Researcher: Which surface of the target does this nanobody cover?

Modeller: A patch of helices, strands and loops on the archaeal divalent-cation tolerance protein CutA, rich in charged side chains. All structures and binding outcomes here are computed, not measured.

Researcher: The target sequence is: MASIILSTVSKMEDAERIAEILVTERLAACVNIIGPISSVYRWKDKIEKRTELTLLIKTSRERSKSAMYRLTEIHPYEVPEAISLDTSDGSSKYLKWIEDSTVVR

The starting nanobody, our first working design, is: QVKLQESGGGLVQPGESLTLSCAVSVRNFSRFDAGWYRQAPGKQREMVASIYVGGYTKYLDSVKGRFTVSRDNTKNTVKLQMNSLKPEDTAIYYCNAIRKFRAGEEEYWGQGTQVTVSS

This is the structural model for those sequences.
Amino acid sequence: MASIILSTVSKMEDAERIAEILVTERLAACVNIIGPISSVYRWKDKIEKRTELTLLIKTSRERSKSAMYRLTEIHPYEVPEAISLDTSDGSSKYLKWIEDSTVVR
Amino acid sequence: QVKLQESGGGLVQPGESLTLSCAVSVRNFSRFDAGWYRQAPGKQREMVASIYVGGYTKYLDSVKGRFTVSRDNTKNTVKLQMNSLKPEDTAIYYCNAIRKFRAGEEEYWGQGTQVTVSS
Repeated sequence: MASIILSTVSKMEDAERIAEILVTERLAACVNIIGPISSVYRWKDKIEKRTELTLLIKTSRERSKSAMYRLTEIHPYEVPEAISLDTSDGSSKYLKWIEDSTVVR
Repeated sequence: QVKLQESGGGLVQPGESLTLSCAVSVRNFSRFDAGWYRQAPGKQREMVASIYVGGYTKYLDSVKGRFTVSRDNTKNTVKLQMNSLKPEDTAIYYCNAIRKFRAGEEEYWGQGTQVTVSS
């Protein structure tokens, strides 16, 4: 089974760097970079509206915690978004590919 | 007050080596991405080497294999080892440090150090 880890960055350079590291280190099978998105949030008691990018990090359940830890190490923000969602189902070939791509070496 | 001070530039002959160093006067340097940029007369400033939070490095294609960026977070320094220098490496080299927050960033530049490789 798989997990999807959600994260957010402001710059494509950081999104691409994070994606390459996680895939190269076999902590993710795939990282989708989605954006530009509009983010609205409270920061130091003010409402901020910023343009950001969302990372969808597709990994195995077995690697999810290691991937989140690595993400926080390399993420540009001091308080990075790293939220995992477990998948309830998926196509067999795709789930197998995720597992094979994230085998510890 | 943040200061970036480059050192190690100079005049060299082709094939020689130089080590550039940058002293970065910040708290929590380990939370900064850092790197080296260069600008030759009449050219746009270009990234030469970057070293990110967590230690990942990225290089301009024309310097790969010749240049190495490194950092020492305990001494707050960023270094650029430049080997096999060529005349086309002649430029002013600038140290850069960036700390990113979700709601903004702090970016700092040094004043630059001249590297001249004789033709």

Numbering is sequential along each chain, with no antibody scheme. Does R99Y/K100F sacrifice binding strength?

Modeller: Yes, predicted strength falls sharply. In the binder's CDR3, R99 forms a salt bridge with target E78, and K100 with target D14. Aromatic rings cannot replace those charges, and the variant has no reliable pose.

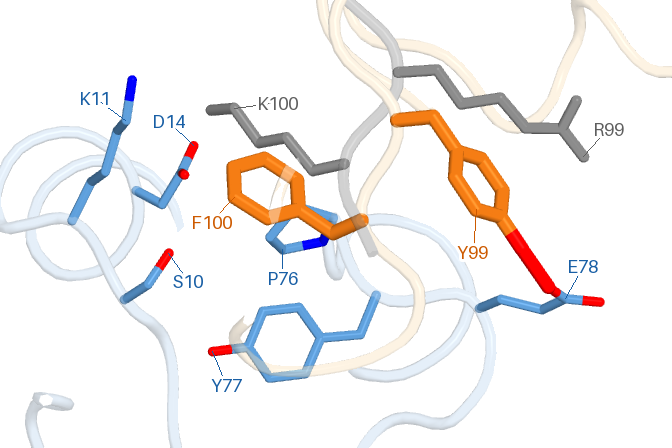
R99Y/K100F near target D14 and E78, with old side chains gray, new ones orange and target residues blue. Each close-up shows one of several predicted models, with close polar atoms joined by dashes; only those that persist from model to model count as bonds in the text.

Researcher: Does Y56G/R102G make a better or a worse binder?

Modeller: A worse one, as modelled. In CDR2, Y56 lies against target R17 and I21 and hydrogen-bonds to E20. In CDR3, R102 rests on target Y41 and Y77 and pairs with E52. The glycines lose these contacts and the binder shifts, with G102's backbone bonding to target V79.

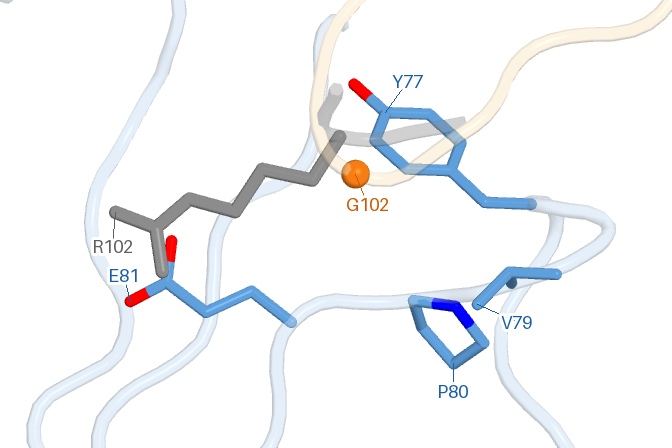
R102G near target Y77 and V79, with the old binder laid onto the new pose.

Researcher: Would R99Y/R102H outcompete the working design?

Modeller: No, it is predicted to lose badly, with no dependable pose. Tyrosine and mostly neutral histidine are probably poor replacements for arginines that pair with target E78 and E52.

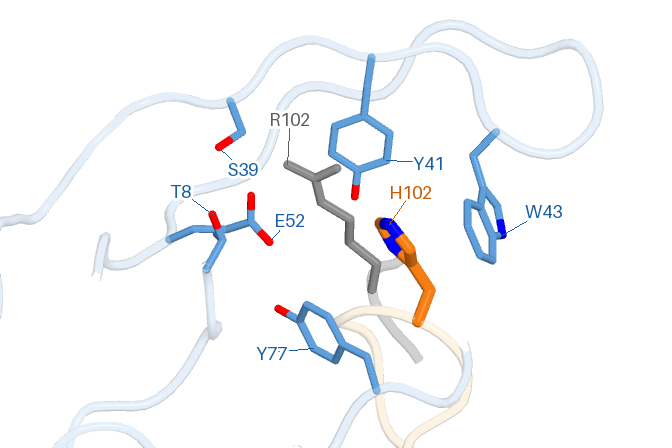
R102H laid onto the earlier pose, near target Y41, E52 and Y77.

Researcher: Is R31A/G54N expected to increase affinity?

Modeller: No; a large decrease is expected. R31, in CDR1, hydrogen-bonds to the backbone of target Y77, which alanine's side chain cannot do. G54, in CDR2, only grazes target R70 and E73. The variant's placement is uncertain, and either substitution could be responsible.

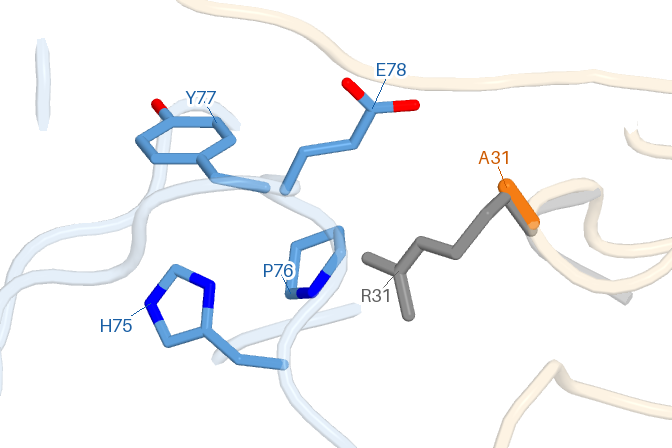
R31A laid onto the earlier pose, near target Y77 and E78.

Researcher: If built, would R102Q/E105W beat the working design?

Modeller: Probably not; it falls far short in prediction, with no clear pose. Both substitutions remove charges that complement the target: R102 pairs with target E52, and CDR3's E105 with target K11.

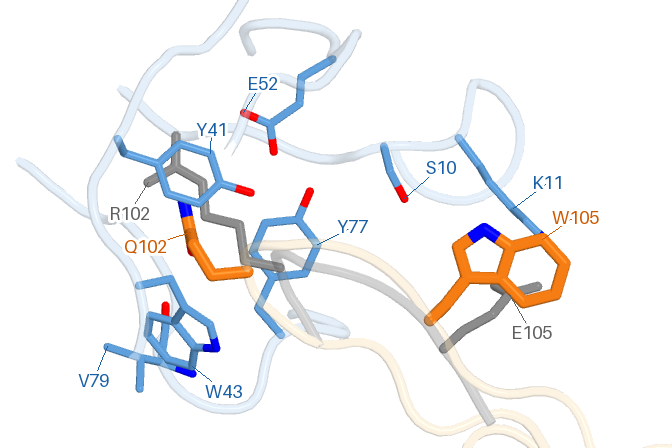
R102Q/E105W near target K11, Y41 and E52.

Researcher: Does R31G/E105D sacrifice binding strength?

Modeller: Yes, a large loss is predicted. Glycine removes the side chain that bonds to target Y77, while aspartate keeps its charge but may be too short for target K11. Without a trustworthy pose, that remains inference.

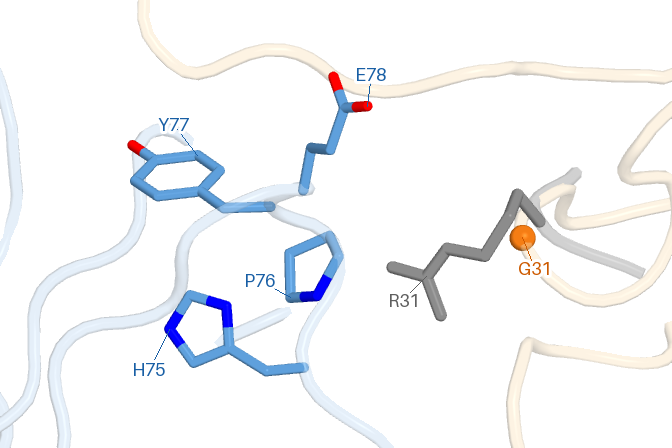
R31G near target Y77 and E78.

Researcher: Is the binder better or worse with F101L/R102L?

Modeller: Far worse, by prediction, and it cannot be placed reliably. CDR3's F101 only brushes target Y77, so I suspect position 102 more: leucine offers hydrophobic bulk but no charge for target E52.

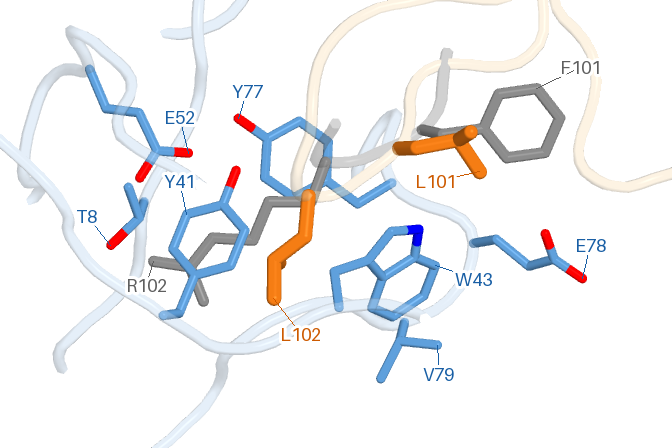
F101L/R102L near target Y41, E52 and Y77.

Researcher: Would V53I/Y56W outcompete the working design?

Modeller: Yes, it is predicted to, and it becomes the working design. In CDR2, V53 hardly reaches the target, whereas I53 sits against target I74 and hydrogen-bonds through its backbone to target R17. W56 lies along target R17 and E20, keeping the hydrogen bond to E20. Larger hydrophobic groups may cover these helices better, though neither is tested alone. Elsewhere, target E78 loses its salt bridge with binder R99 but gains contacts with binder F101 and R102.

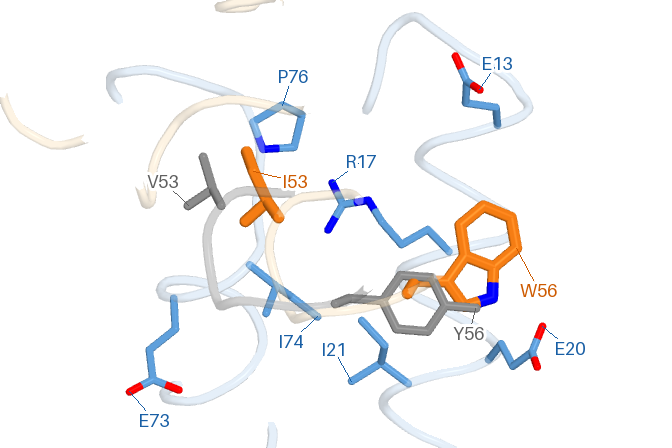
V53I/Y56W near target R17, E20 and I74.

Researcher: Should R31Y/R102Q increase affinity?

Modeller: No; a steep decrease is expected, with no credible pose. R31 now bonds to the backbones of target E73 and H75, while R102 still pairs with target E52. Neutral replacements probably serve these oxygen atoms less well.

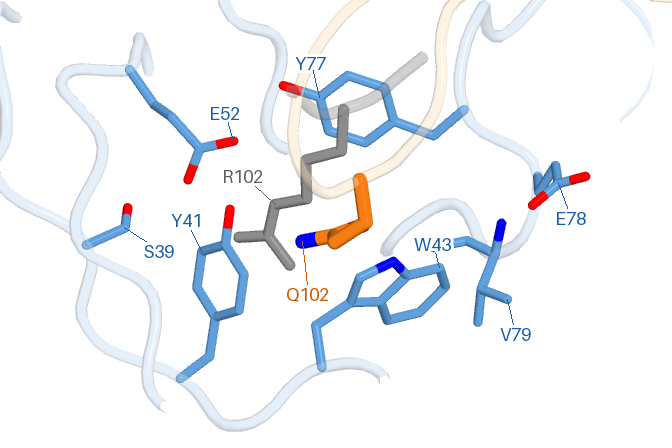
R102Q near target Y41, E52 and Y77.

Researcher: Assuming G54L/W56E were built, would it beat the working design?

Modeller: Probably not; its modelled binding is weaker. L54 gains packing against target I74, but E56 loses tryptophan's contacts with target R17 and E20, and the binder shifts. Repulsion from target E20 may contribute.

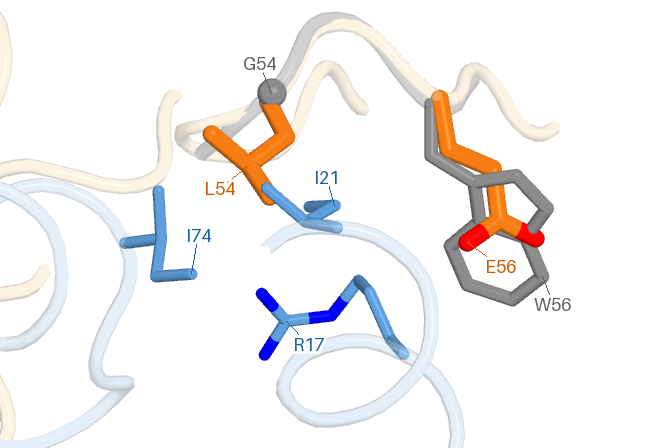
G54L/W56E near target R17, I21 and I74, with the old binder laid onto the new pose.

Researcher: Does I53E/E105D cost binding strength?

Modeller: Yes, the predicted cost is large, and the pose is unresolved. E105 only skims target K11 in the working design, so the likelier cause is putting a charge where I53 meets the target's hydrophobic I74.

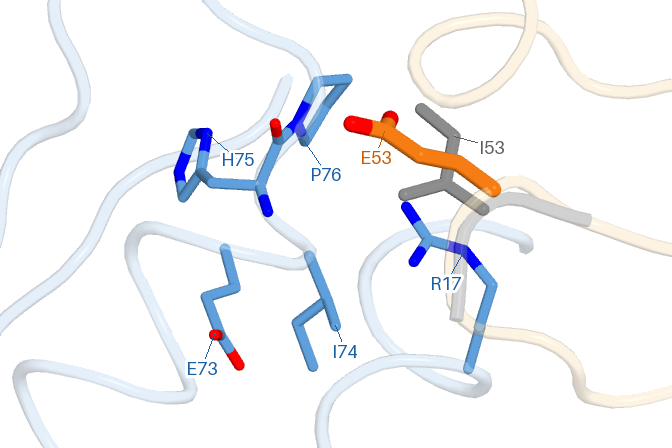
I53E laid onto the earlier pose, near target R17 and I74.

Researcher: Could you assess whether K100N/E105P makes a better or a worse binder?

Modeller: Worse, in prediction. K100's salt bridge with target D14 and packing against target P76 give way to glancing contacts, and P105 makes no lasting contact. Proline might also constrain the loop unfavorably.

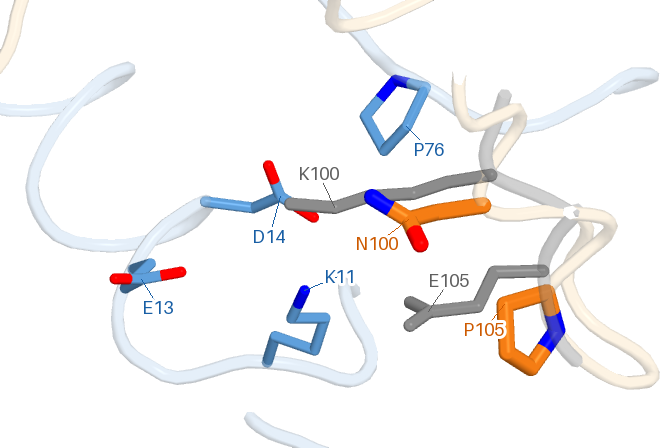
K100N/E105P near target K11, D14 and P76.

Researcher: Would S30A/G55D outcompete the working design?

Modeller: Yes, plausibly: predicted binding improves, and both substitutions carry forward. Neither position, in CDR1 and CDR2 respectively, touches the target consistently before or after, so the contacts don't explain the gain.

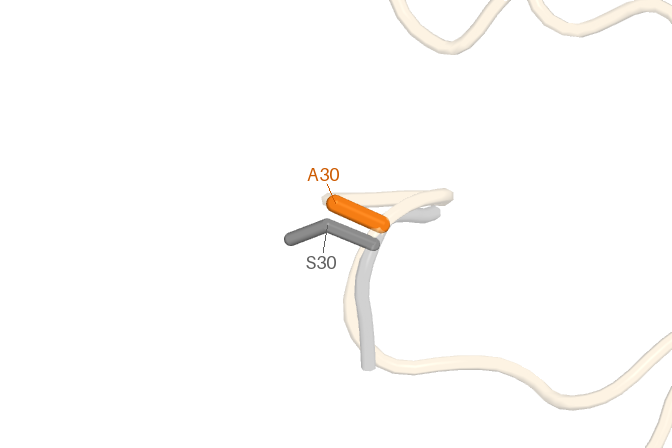
S30A, with no target residue close enough to draw.

Researcher: Is I53H/G54A expected to raise affinity?

Modeller: No; a large drop is expected. H53 gives up isoleucine's contacts with target R17 and I74, although A54 now meets I74. The histidine bonds to the backbones of target E73 and H75, and binder R31 loses those same bonds. It may be displacing a useful partner.

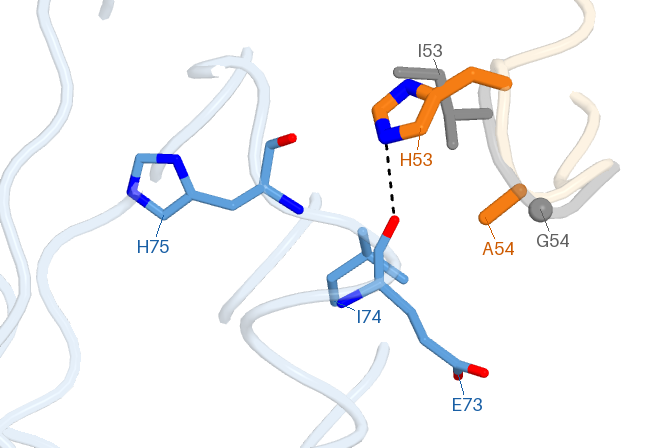
I53H/G54A near target E73, I74 and H75, with the old binder laid onto the new pose.

Researcher: If built, would G54A/K100V beat the working design?

Modeller: Most likely yes, according to the predictions, and it becomes the working design. A54, like glycine, only grazes target I21 and I74. V100 gives up the salt bridge with target D14 and nestles against target K11 and P76, while binder K58 gains a salt bridge with target E16. Compact hydrophobic packing may suit position 100, though this trial doesn't isolate it. G54A's presence here also points to I53H as the previous trial's liability.

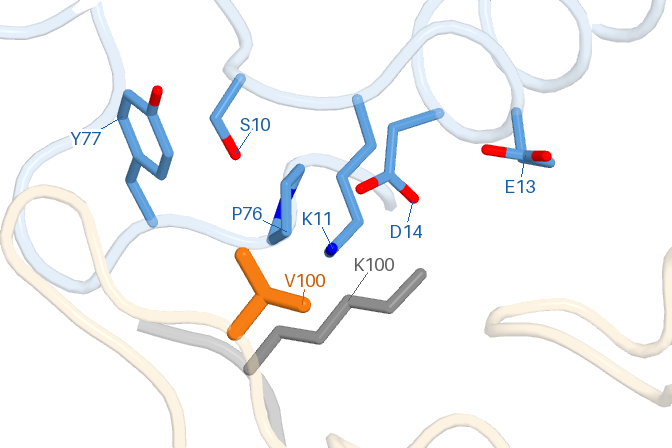
K100V near target K11, D14 and P76.

Researcher: Does V100F/R102S sacrifice binding strength?

Modeller: Yes, computed strength drops greatly, leaving no convincing pose. Phenylalanine may be too bulky beside target K11 and P76, and serine lacks arginine's reach and charge for target Y41, Y77 and E52.

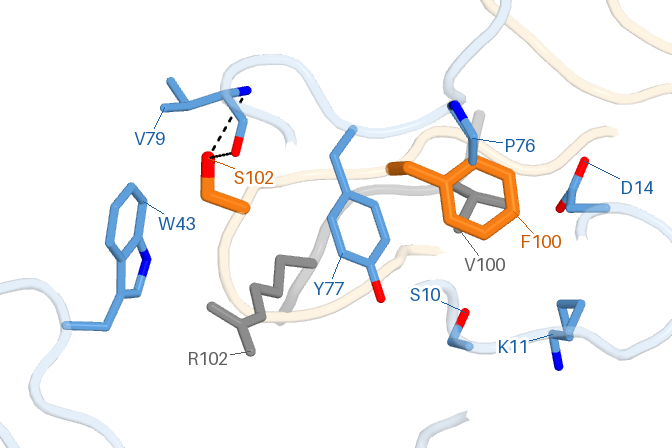
V100F/R102S near target K11, P76 and Y77.

Researcher: Does A34M/R99K make a better or a worse binder?

Modeller: Neither; predicted binding stays comparable, and the working design is unchanged. CDR1's A34 and, by now, R99 make no persistent target contact, nor do their replacements, which may explain the tolerance.

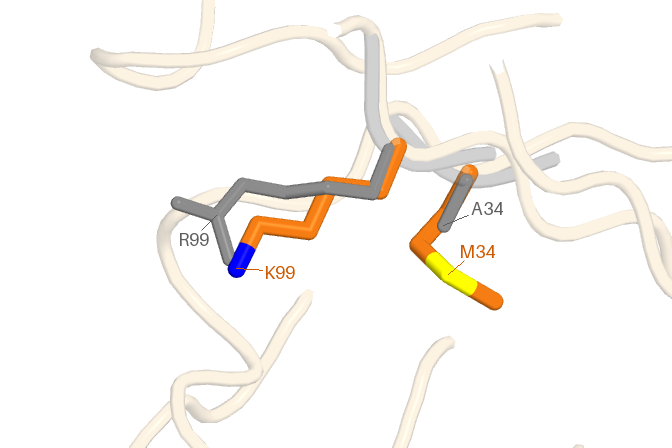
A34M/R99K, with no target residue close enough to draw.

Researcher: Which design is best overall?

Modeller: The one carrying S30A/V53I/G54A/G55D/Y56W/K100V. It is predicted to bind far better than the start, with a confidently modelled interface. Its sequence is: QVKLQESGGGLVQPGESLTLSCAVSVRNFARFDAGWYRQAPGKQREMVASIYIADWTKYLDSVKGRFTVSRDNTKNTVKLQMNSLKPEDTAIYYCNAIRVFRAGEEEYWGQGTQVTVSS

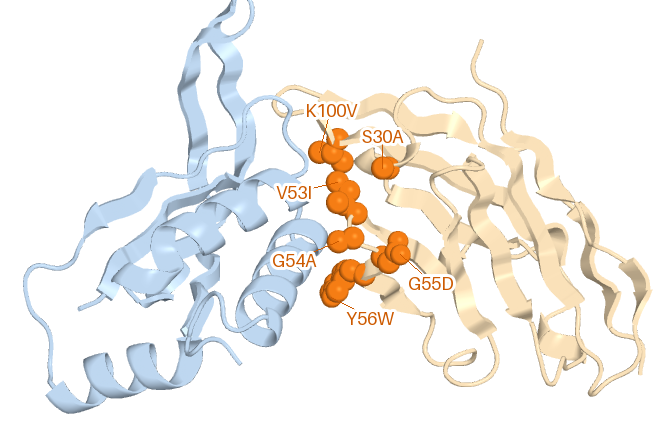
The whole final complex, with the target pale blue, the binder pale orange and side chains that differ from the start as orange spheres.

Researcher: What does this target want from a binder?

Modeller: Substitutions come in pairs, so individual preferences are inferred. The predictions favor arginine at binder position 31, donating hydrogen bonds to the backbones of target E73 and H75, and at 102, lying against target Y41 and Y77 while pairing with E52. Every trial replacing either fares worse.

They also favor hydrophobic side chains of suitable size: isoleucine at 53 against target I74, tryptophan at 56 across target E16, R17 and E20, and valine at 100 against target K11 and P76. Binder K58 and E105 add salt bridges to target E16 and K11, while R99's original bridge appears dispensable in the improved design.

The predictions argue against glutamate or histidine at 53, losing the aromatic ring at 56, and phenylalanine or asparagine at 100.